# Side-chain swaps in a minibinder against a Suppressor of fused domain protein

A site that mixes exposed nonpolar side chains with many carboxylates poses a chemical problem: a binder must cover the greasy patches without stripping charged groups of water and leaving them unpaired. Here the site spans helices, strands and loops of a Suppressor of fused domain protein from Actinomycetes.

Target sequence: MGLIEHLEARLGALTGGWKRDGFQVGAFEGAFGAKWFATVGLSRHPLHSRASGRHLWLELIVGSYPSGPVNGLPHLLGQVADELLVSGQALLRGDVLGPRGPFAPGSAMEALYAAIPVYFDDEFAAADVDDGNRAAIVWLTPISAGEAAYVASHGWNAFEDELIKHDPDLLDLGRAELPLR

The binder has 74 residues, forming two helices and a trailing loop.

Starting sequence: LRALYIRLGELHGQRHAVRDLQAKGRDTPEVRAALAEVERQIEEVKRQIHAEVAWLRSQGIDPLGALSKPMERQ

Co-folded model of the target and the binder:
Amino acid sequence: MGLIEHLEARLGALTGGWKRDGFQVGAFEGAFGAKWFATVGLSRHPLHSRASGRHLWLELIVGSYPSGPVNGLPHLLGQVADELLVSGQALLRGDVLGPRGPFAPGSAMEALYAAIPVYFDDEFAAADVDDGNRAAIVWLTPISAGEAAYVASHGWNAFEDELIKHDPDLLDLGRAELPLR
Amino acid sequence: LRALYIRLGELHGQRHAVRDLQAKGRDTPEVRAALAEVERQIEEVKRQIHAEVAWLRSQGIDPLGALSKPMERQ
């Protein structure tokens, strides 16, 4: 199964796309009633893992309910992917990008947390891609500046324990921040 | 544990759709009943998640590791 078919099987029908240098960003609708955006072809470029010293192949996804202007998310996703290609460094579970300012008017969500895609089954979390490689699907989860600071000060394990405890709606850019210290 | 998180995602989406109808002025008795039922189901799934996490910890299994796939590298 090709990458686009893999993404469509869970995220919904491909509805649009944007070309970037070295990959594309696709728009998909509408698993869980959300709009999803995914990189297509980022995984053609091996990225260095600082944790293992190995090369990883990745594709990135971000999703949000349609609540006014969510069009900034595909640009944000493309910027993140561009940054990874420039650095050559993989994005690992627990990494935080930003804060970069609110993702929508009135939203507390200003940063992205690199997560495994827990709303989807195990088979979705990796895709067969070019040259016999397997790409990990990384879910860039919007989080608040306070949540990002919590990850920086307490570590990703502590933050994910708080996510389990509180079970916030991770697709809702209007959600309240977690009551973290 | 993952099946519960998939269900939680589904229920969150349903709740959002119902709340969106309320915000747009379509707050009927039927919409309010649907919201109450979705919220009840969300609380049930959250309880099930917390019970499964507690069970995994009692077995010496890290619940965060139980969510990981073998092919994802951290």

Every structure and effect described here is computed rather than measured. Each mutant is compared with the parent, the best design so far.

## H12->K

Binder H12, in helix 1, hydrogen-bonds to target Y119, makes a backbone hydrogen bond with Y65 and rests against D169. The computed result is unaltered binding, so the parent stays.

Lysine keeps these contacts, adding a salt bridge to target D167 and a hydrogen bond to the P168 backbone. Binder Y5 and L8 lose hold of D167, however, so gains and losses may cancel.

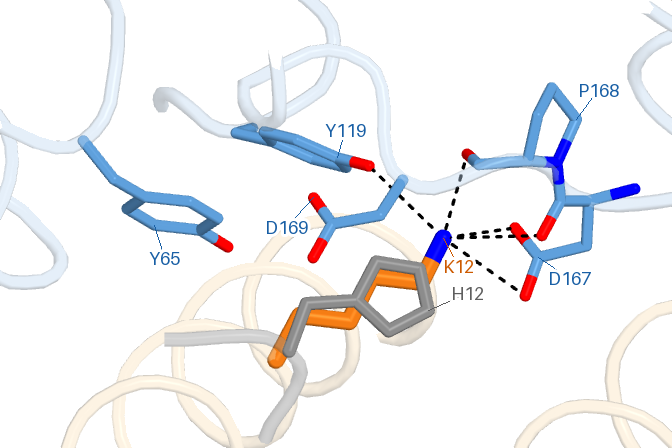
H12->K, with the old side chain gray, the new one orange, and target Y65, Y119 and D167 to D169 blue. Each close-up shows one of several predicted models, with close polar atoms joined by dashes; only those that persist from model to model count as bonds in the text.

## H12->F

The same histidine, with its bond to target Y119, now becomes phenylalanine. Set against the parent, this mutant is predicted to bind tighter, and F12 is carried forward.

The Y119 bond disappears, but the ring lies against target P168 and D169. Aromatic faces pack well on proline, which may outweigh the lost polar contact.

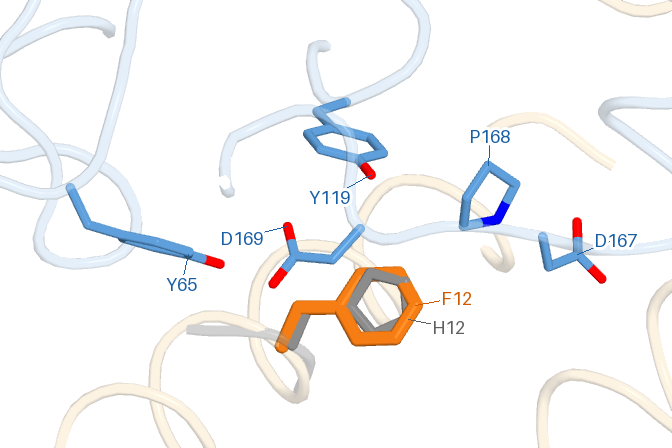
H12->F beside target Y65, Y119, P168 and D169.

## F12->I

Isoleucine replaces the ring that covers target P168 and D169. Of the two designs, the better predicted binder is the parent, by far.

The mutant cannot be placed reliably on the target. Since histidine, lysine and phenylalanine all fit, isoleucine's branching near the backbone may be the trouble.

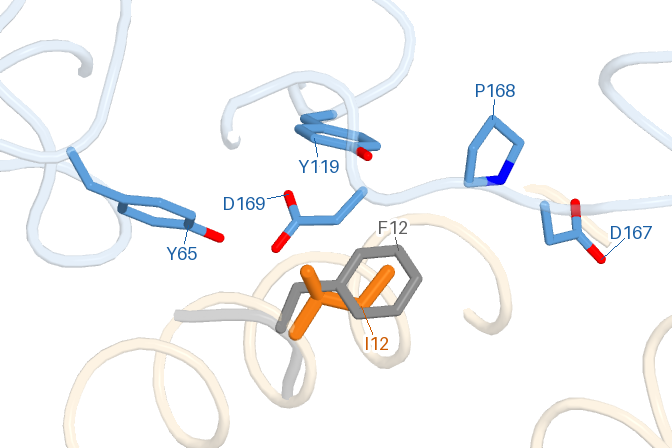
F12->I laid onto the parent's pose, near target Y65, Y119, P168 and D169.

## H16->M

Binder H16, a turn farther along helix 1, leans on target Y65. The mutant seems, in the model, to bind about as strongly as the parent, which is retained.

Methionine meets the same tyrosine, suggesting that this contact needs no ring.

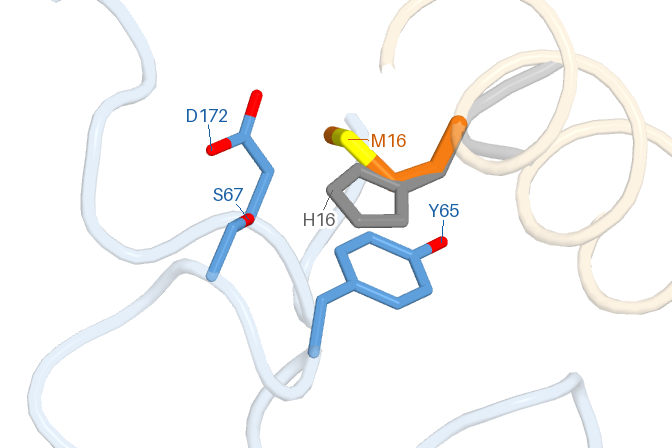
H16->M with target Y65, S67 and D172.

## I6->E

Binder I6, in helix 1, nestles against target Y119, F120 and D121. The predicted outcome relative to the parent is a large loss, so isoleucine stays.

No dependable bound arrangement emerges. Glutamate probably sacrifices nonpolar packing while bringing negative charge close to target D121.

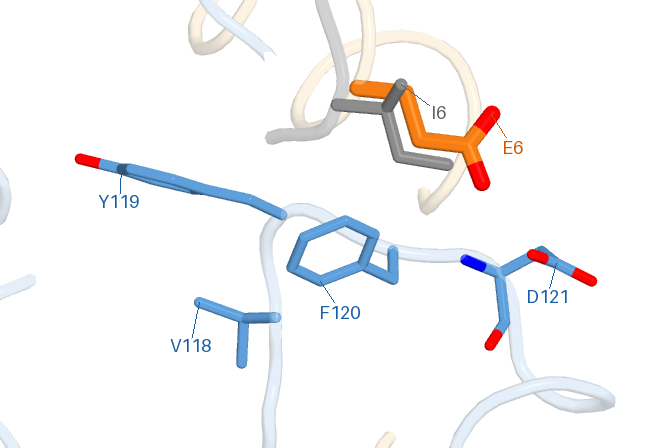
I6->E laid onto the parent's pose, beside target V118 to D121.

## H50->W

Binder H50, in helix 2, contacts target I164 and hydrogen-bonds to D167 and the backbones of I164 and K165. Weaker binding is computed for this swap, and it is dropped.

Tryptophan touches I164 and K165 but makes none of those bonds. Its large ring may sit awkwardly against the target helix.

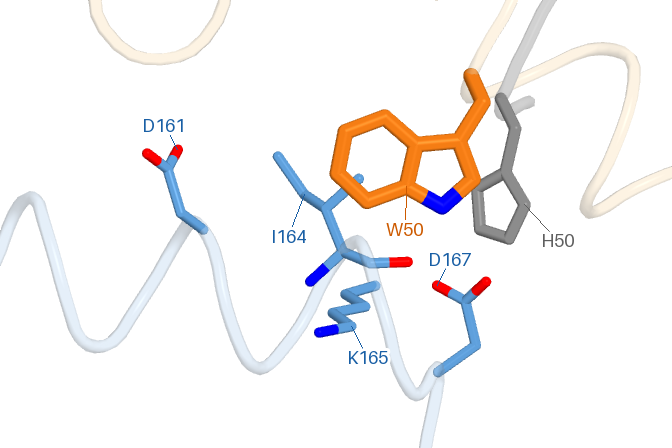
H50->W with target D161, I164, K165 and D167.

## L64->W

In the binder's loop, L64 touches target N157 and E160 and makes a backbone hydrogen bond with R93. Mutant and parent are predicted to bind alike, so leucine remains.

Tryptophan spreads over target V118, E160, L163 and I164 but gives up the R93 bond. Binder D62 pairs with R93 while approaching the like-charged target E160, so the changes plausibly offset each other.

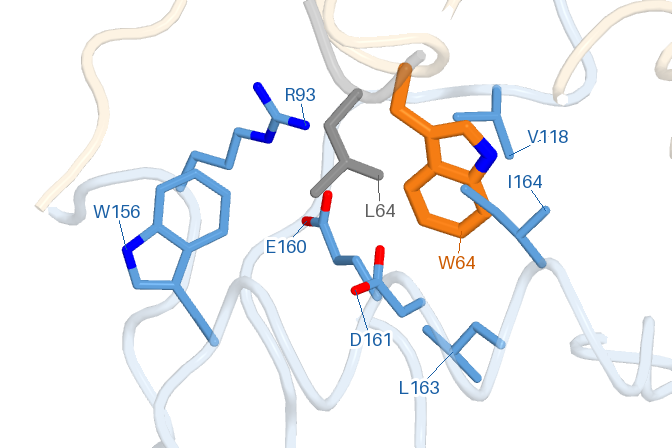
L64->W among target R93, V118, E160, L163 and I164.

## R73->F

Binder R73, near the chain's end, only grazes target A51 and L92. Of parent and mutant, neither is the better predicted binder, and arginine stays.

Phenylalanine finds target I116 and A136. Contacts made by a presumably mobile tail may be worth little.

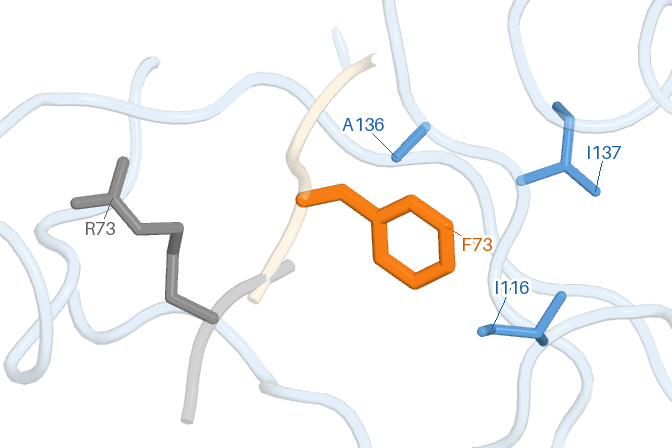
R73->F, with the parent laid onto the new pose, near target I116, A136 and I137.

## H50->L

Leucine replaces the histidine that bonds to target I164, K165 and D167. This mutant appears in the prediction to bind about as well as the parent, which stands.

Leucine keeps only the I164 packing, while binder Y5 gains contact with target D167 and binder K46 bonds to the target H166 backbone. Histidine's hydrogen bonds therefore look replaceable.

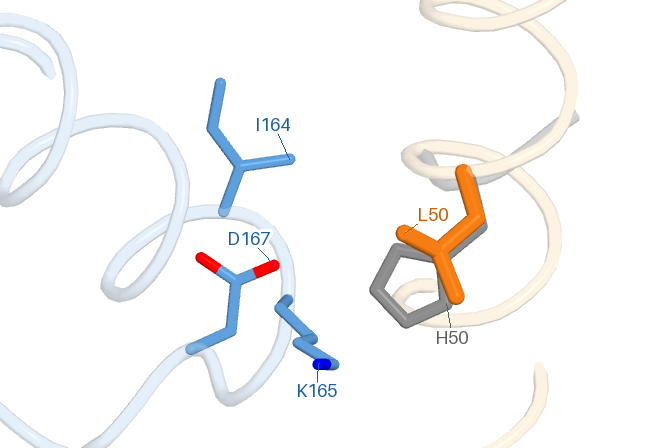
H50->L beside target I164, K165 and D167.

## E10->R

Binder E10, in helix 1, lies against target F32. The predicted outcome of reversing its charge is a wash, and the parent is kept.

Arginine lies against F32 too, suggesting that the side chain's carbon stem matters more than its charged tip.

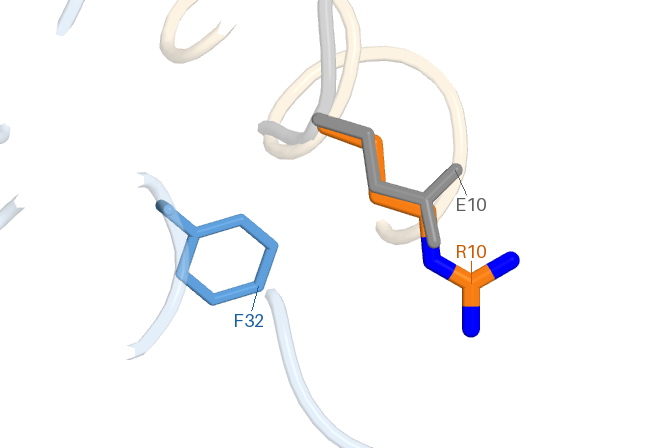
E10->R next to target F32.

## R73->I

The tail arginine, lightly brushing target A51 and L92, now becomes isoleucine. Computed binding is unchanged, so the swap is set aside.

Isoleucine reaches target W156, as does binder L64, and binder M71 meets target A115. The contacts do not explain why this added packing brings no benefit.

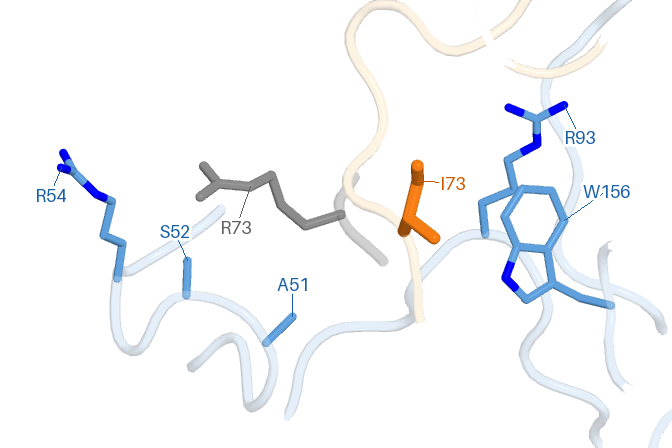
R73->I with target A51, S52, R54, R93 and W156.

## D20->I

Binder D20, in helix 1, has no lasting contact with the target. Mutant versus parent is a predicted tie, and aspartate stays.

Isoleucine finds no steady partner either, so the position probably lies outside the interface.

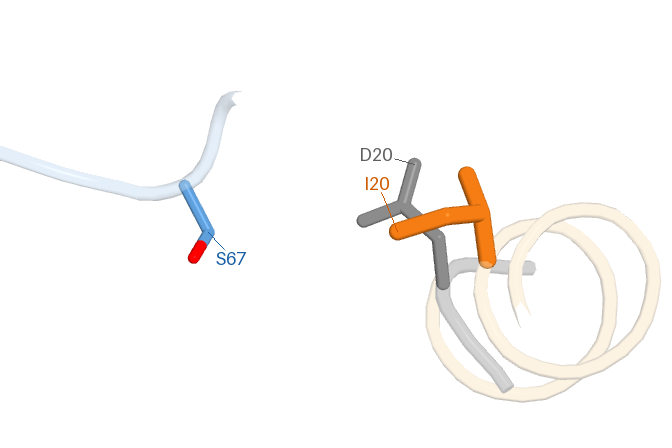
D20->I with target S67.

## H50->Y

Tyrosine takes the place of binder H50, the partner of target I164, K165 and D167. Of the two designs, the parent is predicted to bind far better.

Tyrosine merely skims I164. With leucine tolerated and tryptophan harmful, rings larger than histidine's seem to fit poorly, although size alone cannot explain why tyrosine fares worst.

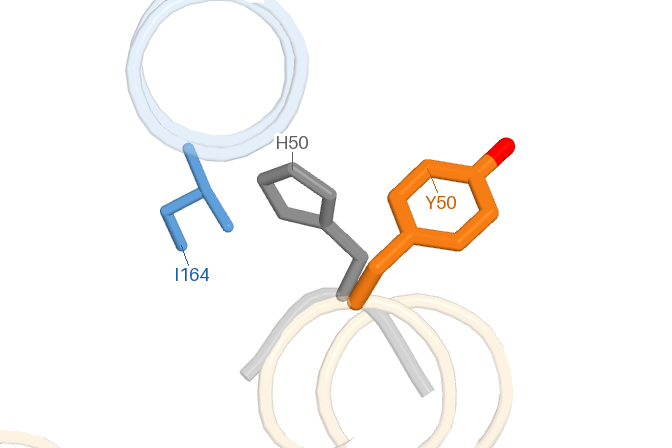
H50->Y, with the parent laid onto the new pose, near target I164.

## K69->S

Binder K69, in the loop, makes no persistent target contact. In the model, the mutant appears to bind more strongly, and it becomes the parent.

Serine settles against target I116, while binder P70 and M71 gain contact with target A136 and A115, respectively. Binder R2 also bonds to the target P117 backbone. A short side chain may let the loop lie closer to the surface.

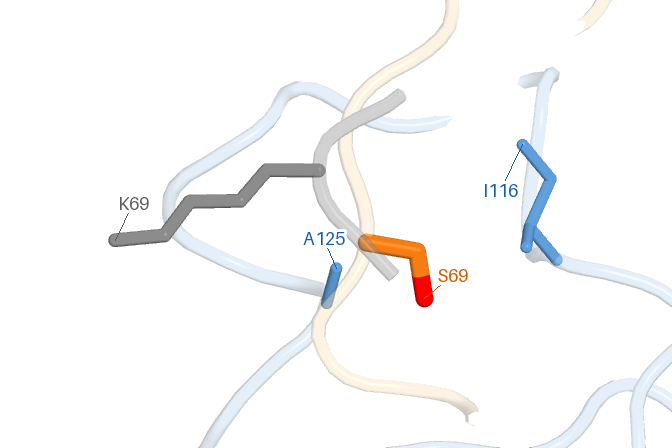
K69->S beside target I116 and A125.

## P70->V

Binder P70 now rests on target A125, A126 and A136. The expected binding outcome is neither gain nor loss, so proline remains.

Valine retains A126 and A136. Target R93 gains a salt bridge with binder D62 but loses its bond with binder L64, possibly an even trade.

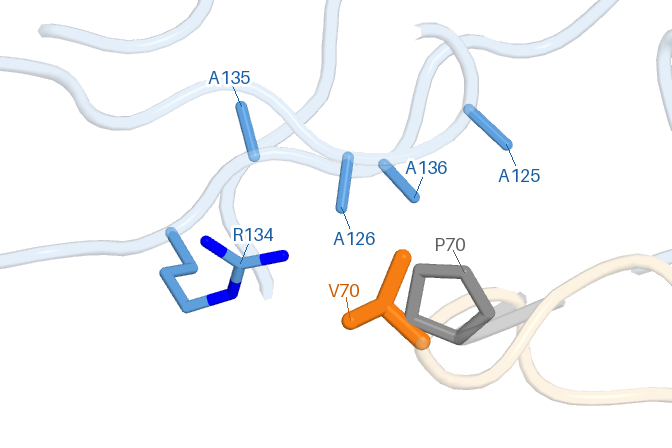
P70->V with target A125, A126 and R134 to A136.

## G9->A

Binder G9, in helix 1, scarcely reaches target F32 and Y119. Tighter binding is computed for this swap, and A9 joins the parent.

The new methyl group packs against both aromatic residues, and binder I6 also reaches F32, although binder R2 loses its salt bridge to target D122. Alanine likely fills a small gap and may also steady the helix.

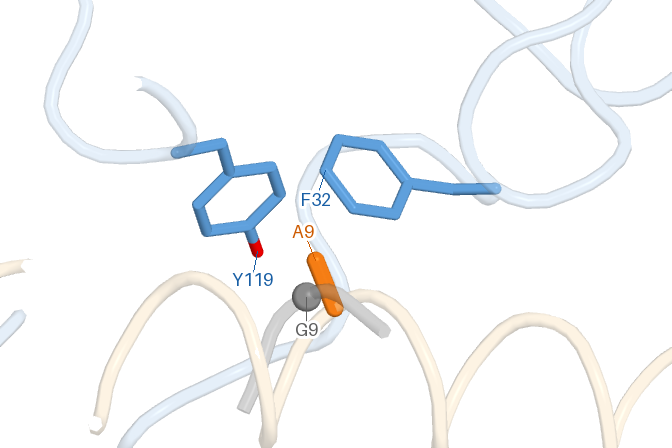
G9->A beside target F32 and Y119.

## P70->N

In this parent, binder P70 sits against target A135 and A136. Mutant and parent are modelled as binding equally, and proline is kept.

Asparagine hydrogen-bonds to the backbones of target R134 and A136, apparently replacing packing with polar contacts of similar worth.

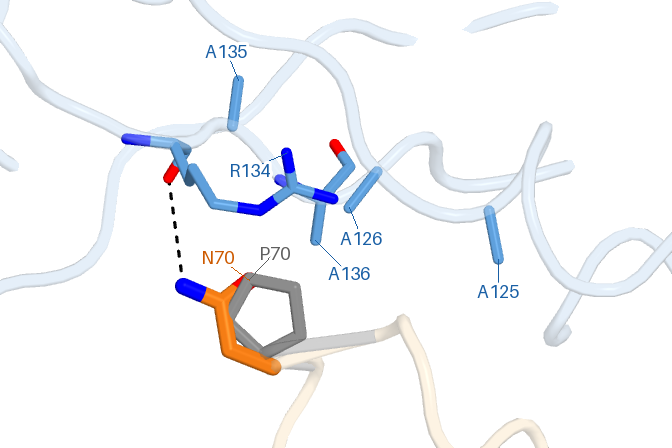
P70->N with target A125, A126 and R134 to A136.

## A9->V

Valine enlarges the binder side chain that meets target F32 and Y119. Neither design is predicted to outdo the other, so alanine stays.

Valine touches the same pair, but binder F12 and G13 lose their backbone hydrogen bonds with target Y65. The added bulk may nudge the helix, cancelling any packing gain.

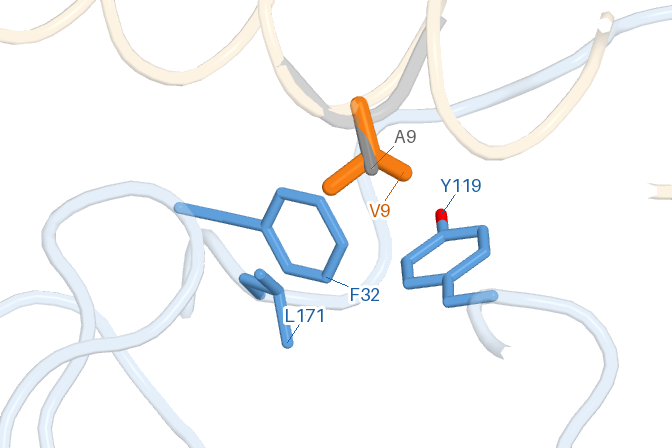
A9->V with target F32, Y119 and L171.

## G9->A/H12->F/K69->S

The best design overall combines these three swaps and is predicted to bind far more tightly than the starting design.

Final sequence: LRALYIRLAELFGQRHAVRDLQAKGRDTPEVRAALAEVERQIEEVKRQIHAEVAWLRSQGIDPLGALSSPMERQ

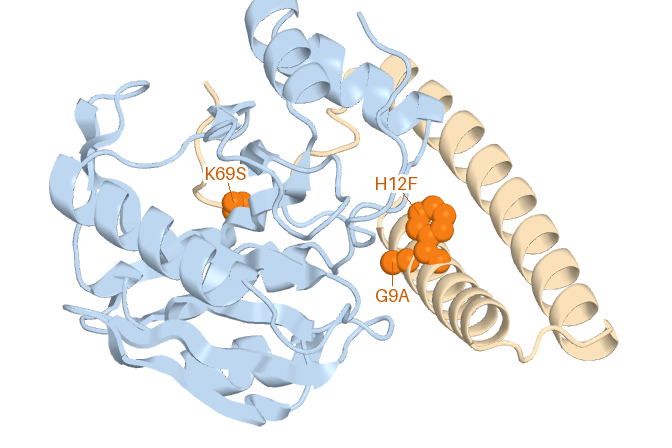
The whole complex, with the target pale blue, the binder pale orange and the changed side chains as orange spheres.

## What this target wants from a binder

The predictions favor well-fitted nonpolar side chains along helix 1: isoleucine at binder position 6 against target F32 and F120, alanine or valine at 9 against target F32 and Y119, and phenylalanine at 12 against target P168 and D169. In helix 2, they favor a medium-sized residue at 50, histidine or leucine, beside target I164.

In the loop, serine is favored over lysine at 69. In the final model, binder M71 then lies in a largely nonpolar target patch including L92, I116 and V138, while binder R57 and D62 pair with target D161 and R93, though no swap tests these three binder residues. Binder positions 10, 16, 20, 64, 70 and 73 tolerate the swaps tried without predicted benefit.

The predictions argue against an acidic side chain at binder position 6, isoleucine at 12, and tyrosine or tryptophan at 50. On this surface, fit appears to count for more than added bulk or hydrophobicity.